# Side-chain replacements in a minibinder against a HipA-like protein

The target was a HipA-like C-terminal domain-containing protein.

Target sequence: MPQEDFCQALGVPSAQKYQSHGGPGAVTILKLLGSSDNPLEDQAAFLKSQIIFWLIGATDGHAKNFSIFLRPGGRFGMTPFYDVLSAQPAFDARQIPNNKYQLAMSVGNSRKYQILNLSGRHFVETAKEAGLGPTLIDKVLRDVIQMAAKAPEQALFMIPDRLATAPHTSIMNAMEVRLRSLELGLAEI

Starting minibinder: MDEDEKELRKLLEEFAEALKNKDPKYREIFKKILEIVERRNDLLPILYADLLAIAIWVDESDNN

Folding the sequences together gives this model.
Amino acid sequence: MPQEDFCQALGVPSAQKYQSHGGPGAVTILKLLGSSDNPLEDQAAFLKSQIIFWLIGATDGHAKNFSIFLRPGGRFGMTPFYDVLSAQPAFDARQIPNNKYQLAMSVGNSRKYQILNLSGRHFVETAKEAGLGPTLIDKVLRDVIQMAAKAPEQALFMIPDRLATAPHTSIMNAMEVRLRSLELGLAEI
Amino acid sequence: MDEDEKELRKLLEEFAEALKNKDPKYREIFKKILEIVERRNDLLPILYADLLAIAIWVDESDNN
């Protein structure tokens, strides 16, 4: 099945894959997905991906990291995302200044990029601006909160004990703090 | 990016796809992932970040 990333789908050159350089932002992509074969599923999946990137400190989640399946008649559906890399260990090691520790796509009415300045409210605001309904937004936030609370233990369980040591603490500690902020977003729906 | 990191990222993508499709080959893929990380412990943060994302993303019973 043929695929193209969101830059290709929106006719944006790959040199402009970052929103800060003219590439597609989260609201634009969420609105595009409203026309997919499974709009509620695809919009939920994309919103979830942006929250996950924030939770774990993934800074390179631009439009080229997501793809759509192309179908006859101009129809399309979103593929699973891949190639996730957290910058949190590098940030904790002071290799990234606070003002450079940013998501690839801004969120919130005020278009915030900086991971340290985001909260659950900003993702709710972006979802509302894109036209997502409150039932869908509530489901996405609750699903992420529930699964992300369990995810550190699940990931550690898959790693042999001889490897399951401090290198992951950076991401886990950051995610714990951000999950509390995500929970506050439920009140903004 | 060195060759071990490239291979790890490729395997993690295949692992996530196999998990979503309930394809049992994900077990063999994960063995290969561990072989890399055991000799390249500096790549453990990449494995952990992807396992976190997969655990949140792929466990969506209502998407299938």

All structures and binding outcomes here were predicted by computer, not measured.

## The surface around target I159 and P160

The first design combined L34→K/E38→Q/Y48→H. In the starting binder, which served as the initial reference, L34 lay against target P160, and E38 formed a salt bridge with target R162 while touching L163. Binder Y48, on helix 3, sat among target A155, L156, I159, H168 and I171.

This variant was predicted to bind the target far worse and was dropped. It could not be placed reliably on the target, so there were no new contacts to interpret. Removing a salt bridge while making two hydrophobic contacts more polar was a plausible cause, but no single replacement could be blamed.

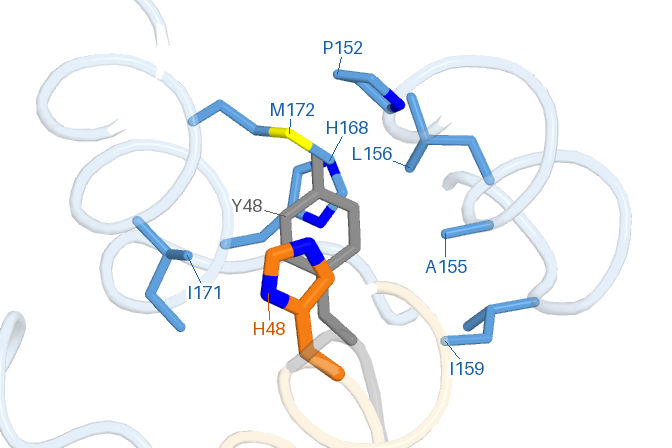
Binder Y48→H near target A155, L156, I159, H168 and I171, with the old side chain in gray, the new one in orange and target residues in blue. Throughout, dashed lines are the polar contacts of just the one model drawn; the description keeps to bonds found in a majority of the models.

## The target loop from P80 to S86

The next design made A53→F on binder helix 3, where the alanine touched target V84. Grafting it onto the reference left the predicted grip about the same, and it was not kept.

The ring reached target I52, F53 and F81 as well as V84. Elsewhere, contacts came and went: binder A16 met target Y82, for example, while binder K20 left target P80. The extra contact around the ring evidently brought no net benefit in this setting.

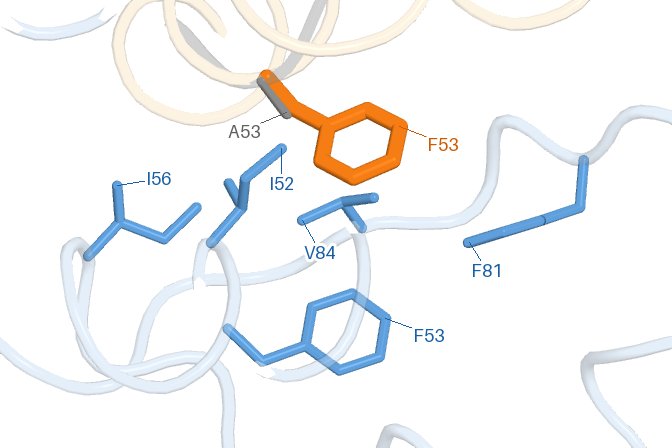
Binder A53→F with target I52, F53, I56, F81 and V84.

On binder helix 1, E13→R reversed the charge of a residue resting against target Y82. When it was modeled, the complex was essentially unaffected, and the reference stayed as it was. Arginine also leaned on target Y82, suggesting that this contact depended little on charge.

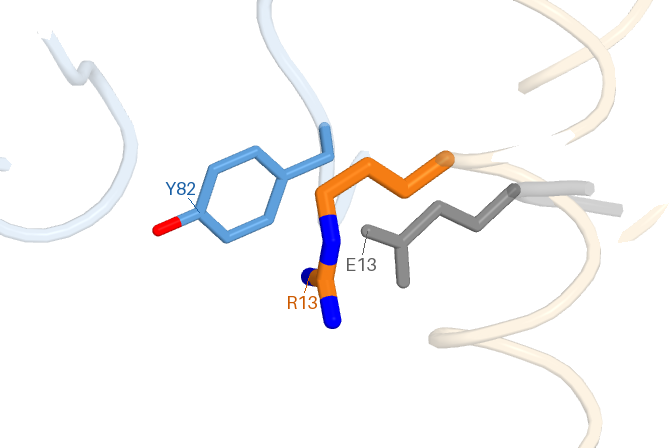
Binder E13→R beside target Y82.

## Binder helix 3 and its neighbors

Another design combined F30→M/Y48→F/W57→F. Binder F30, on helix 2, touched target M158, and binder Y48 occupied the patch around target L156 and I171. Binder W57 spanned target A45, K48, S49, I52, P80 and F81. Introduced together, these replacements improved predicted binding, and this design became the reference.

Binder M30 retained target M158, while F48 kept the tyrosine's partners and added target M172. The smaller F57 stayed against target A45, K48 and I52 but withdrew from the others. Shedding a hydroxyl may have suited the largely nonpolar patch, or shrinking the tryptophan may have eased the fit of the helix. The individual contributions were not separated.

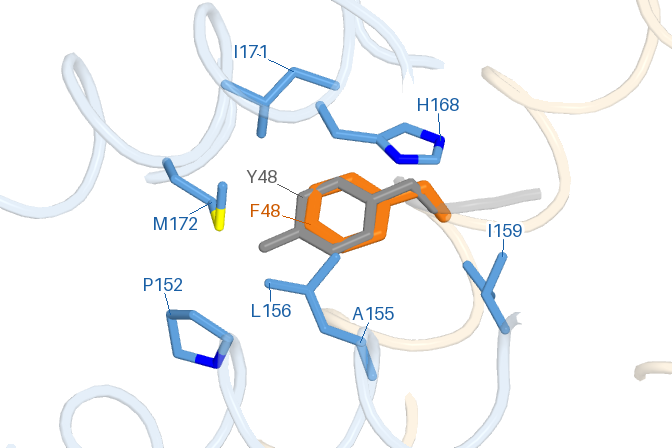
Binder Y48→F among target A155, L156, I159, H168, I171 and M172.

Next came L44→Q/F48→D/D59→L. Binder L44 touched target L163, F48 covered the patch just described, and D59, in the loop after helix 3, had no consistent partner. The variant was computed to bind worse and was set aside.

Binder Q44 only grazed target T165. D48 met target P167 and H168, hydrogen bonding to the latter's backbone, but gave up the ring's hydrophobic partners. Binder L59 found target Q154 and M158. Placing a carboxylate beside a greasy surface probably carried a desolvation cost, although the other replacements could also have contributed.

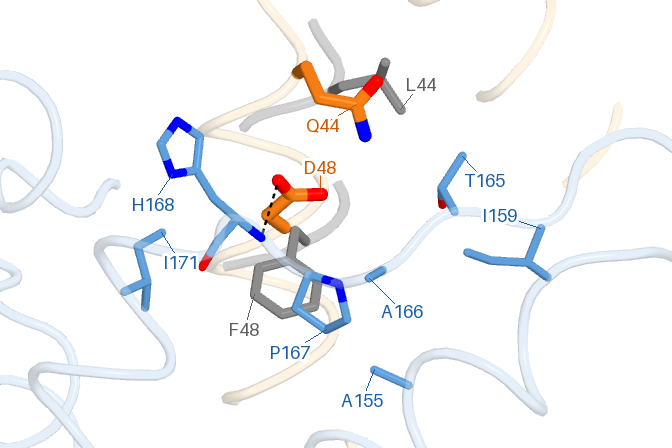
Binder L44→Q/F48→D near target I159, T165, P167, H168 and I171.

A49→F enlarged a helix 3 alanine that made only glancing contact with target I56, V84 and S86. Adding it to the reference greatly loosened the predicted grip, so alanine stayed.

The ring lay against target S86, P89 and I171. Meanwhile, binder D50 lost its contact with target V84, including a hydrogen bond to that residue's backbone, and binder M30 lost target M158. There was probably too little room for the ring, forcing the binder to shift.

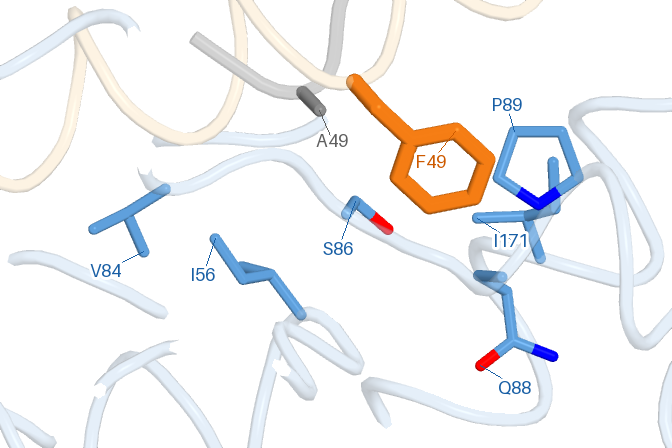
Binder A49→F with target I56, V84, S86, P89 and I171.

## Binder helix 1

E13→D shortened a binder side chain that by now only brushed target Y82. The modeled complex was about as stable as before, and glutamate was retained. Aspartate skimmed target Y82 and D83, consistent with a peripheral position where length mattered little.

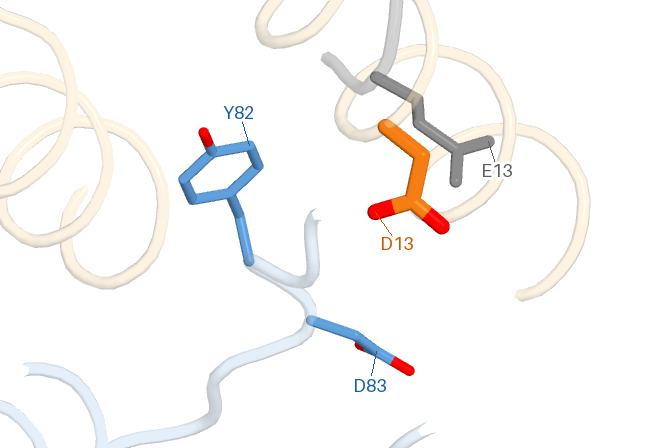
Binder E13→D beside target Y82 and D83.

F15→L removed a binder ring that rested on target M158. The replacement had no appreciable effect on predicted binding and was not carried forward. Leucine made no lasting contact with the target, while binder E38 picked up target L163. The ring's contact seemed dispensable, perhaps because binder M30 still covered target M158.

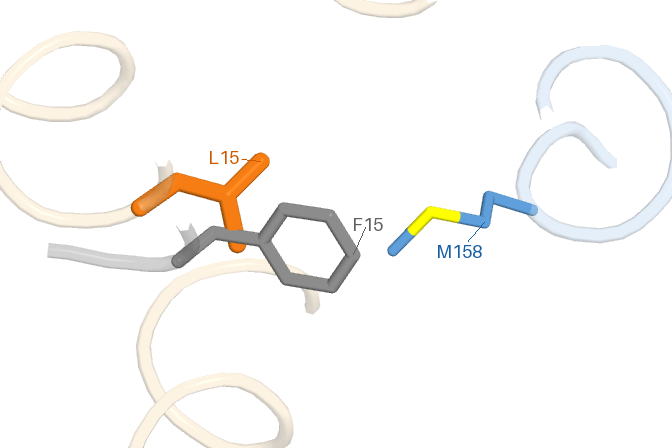
Binder F15→L near target M158.

## The target surfaces around F81 and H168

A53→F was then tried in the reference carrying M30, F48 and F57, where the alanine lightly touched target I52 and V84. This time the variant was predicted to bind better, and it became the reference.

Binder F53 nestled among target S49, I52, F53, F81, Y82 and V84. Target S49 and Y82 had not been among its partners in the earlier attempt. Since binder W57 had originally covered target S49 and F81, its replacement by phenylalanine may have freed space for a second ring one helical turn away. That pairing was not isolated, but the value of A53→F clearly depended on the surrounding sequence.

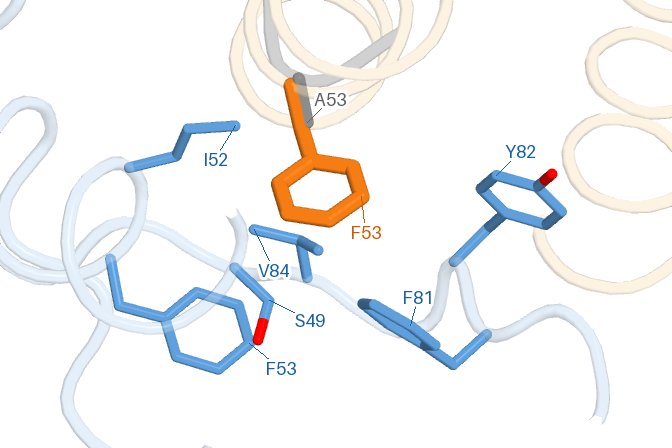
Binder A53→F among target S49, I52, F53, F81, Y82 and V84.

F48→Q put a neutral amide in place of the binder ring touching target A155, L156, H168, I171 and M172. On the reference, it left the expected grip roughly unchanged, and phenylalanine stayed.

Glutamine hydrogen bonded to target T165 and lay against H168, which may have offset the lost hydrophobic contact. An aromatic ring was therefore not essential here. The earlier losses in designs containing H48 or D48 could not be attributed simply to a more polar residue at this position.

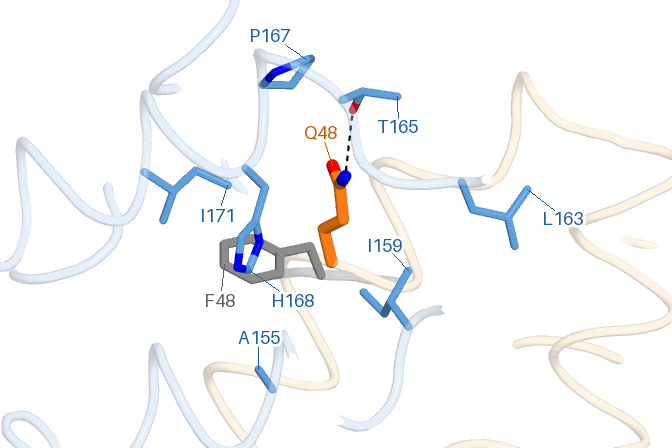
Binder F48→Q near target A155, T165, H168 and I171.

## Binder helices 1 and 2

E13→A trimmed the binder glutamate, which was again resting against target Y82, to a methyl group. When this was modeled, the stability of the complex hardly changed, and the reference was retained. Alanine scarcely reached the tyrosine. With arginine, aspartate and alanine all tolerated, position 13 appeared to contribute little.

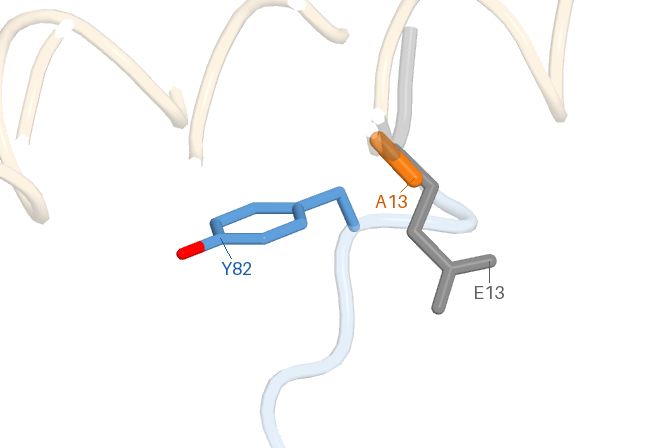
Binder E13→A beside target Y82.

L34→A shortened the helix 2 leucine that contacted target P160. In this binder it impaired predicted binding, so leucine was kept.

Alanine still touched target P160, and binder V37 took over from E38 against target L163, while binder F57 lost target Y82. Leucine's bulk probably covered the proline better or helped hold the binder's helices in place. Losing it may also have mattered in the first design.

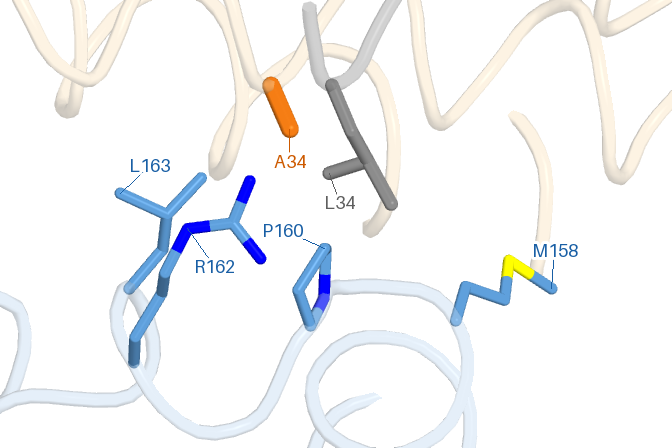
Binder L34→A with target M158, P160, R162 and L163.

## Along binder helix 3

A55→F enlarged a binder alanine whose only partner was target A151. The variant was predicted to bind better and became the new reference.

The ring kept target A151 and extended along the same helix to Q154, A155 and M158. Binder D59 also gained a salt bridge with target K139, although binder F15 and L52 lost target M158 and A155, respectively. The likeliest explanation was that the ring covered a stretch of helix beyond alanine's reach.

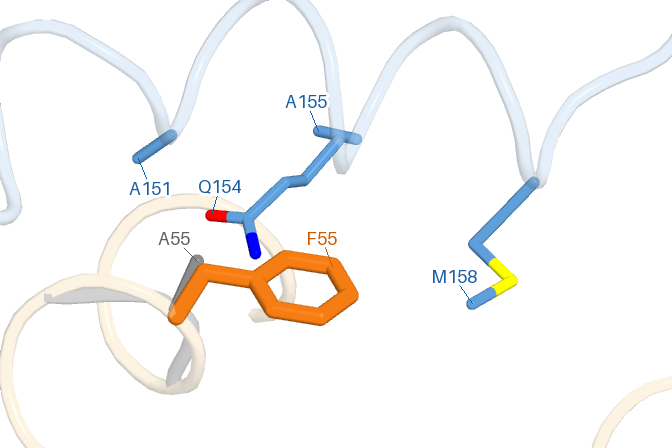
Binder A55→F against target A151, Q154, A155 and M158.

D50→N neutralized the binder aspartate that touched target V84 and hydrogen bonded to its backbone. Placing it in the reference made little difference to the computed grip, and it was not adopted.

Asparagine preserved both interactions, suggesting that the charge was unnecessary. The salt bridge from binder D59 to target K139 disappeared without an evident penalty, so it probably contributed little.

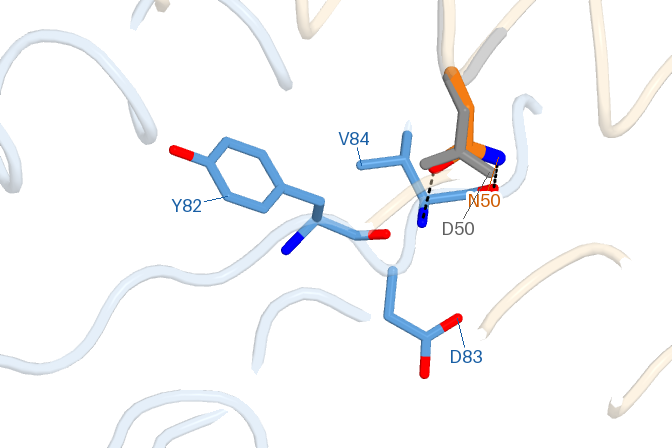
Binder D50→N beside target Y82, D83 and V84.

F55→N exchanged the binder ring spanning target A151, Q154, A155 and M158 for a small polar side chain. The modeled complex was destabilized, and F55 stayed.

Asparagine reached only target A151. Binder F15 regained target M158, and the salt bridge from binder D59 was lost. These contacts resembled those seen with alanine, supporting the idea that broad nonpolar coverage was what helped at position 55.

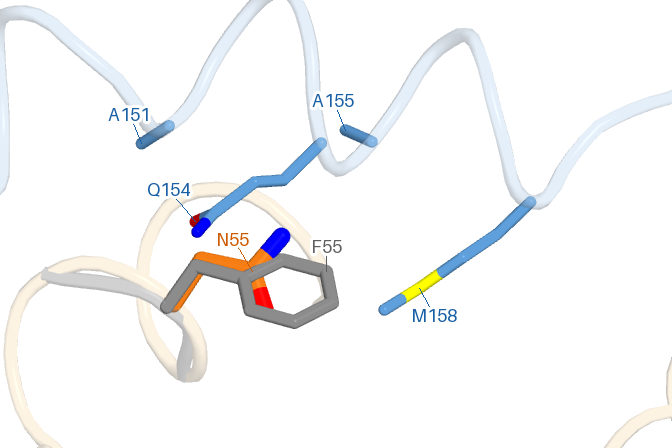
Binder F55→N with target A151, Q154, A155 and M158.

In K6→R/L44→S/S61→D, binder L44 had been touching target L163, while K6 and S61 had no regular partners. Together the replacements had little effect on predicted binding, and the reference stood.

Binder R6 and D61 stayed out of steady contact. S44 hydrogen bonded to the backbone of target L163 and to target H168, with a backbone hydrogen bond also linking it to H168. These polar interactions may have compensated for the missing leucine.

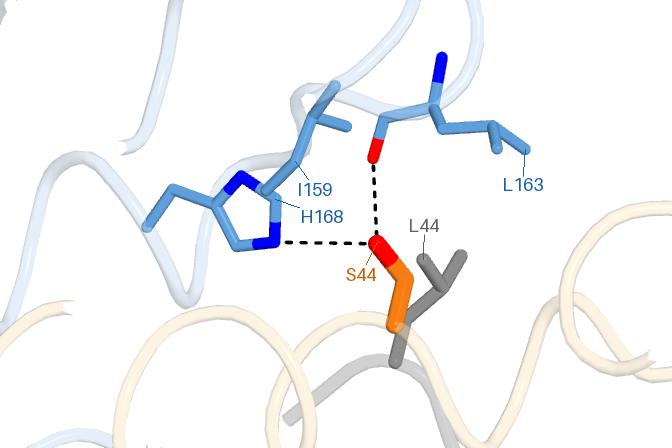
Binder L44→S near target I159, L163 and H168.

## What this target wants from a binder

The best design carried F30→M/Y48→F/A53→F/A55→F/W57→F. It was predicted to bind far better than the starting minibinder, with a confidently modeled interface.

Final sequence: MDEDEKELRKLLEEFAEALKNKDPKYREIMKKILEIVERRNDLLPILFADLLFIFIFVDESDNN

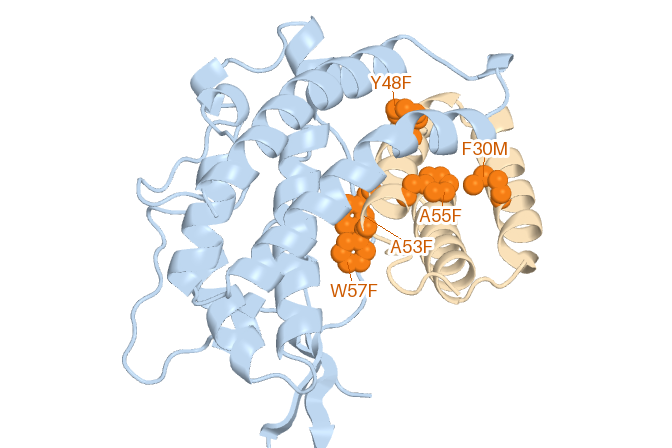
The whole final complex, with the target in pale blue, the binder in pale orange and side chains that differ from the start as orange spheres.

The predictions favored a largely hydrophobic interface carried by binder helix 3. The clearest gains came from phenylalanine at 55, along target A151 to M158, and at 53, between target I52 and the loop around F81. The latter helped only once binder M30, F48 and F57 were present. Binder L51, L52 and I56 completed this surface but were never varied.

Around that core, the predictions favored leucine over alanine at binder position 34 and a small residue at 49. Position 50 accepted either aspartate or asparagine, both bonding to the backbone of target V84, and position 48 accepted phenylalanine or glutamine. Binder positions 13 and 15 tolerated every replacement tried.

The predictions argued against a bulky ring at binder position 49 and against small side chains at 34 or 55. Charged residues at 34 or 48 also looked risky, although both were seen only alongside other replacements.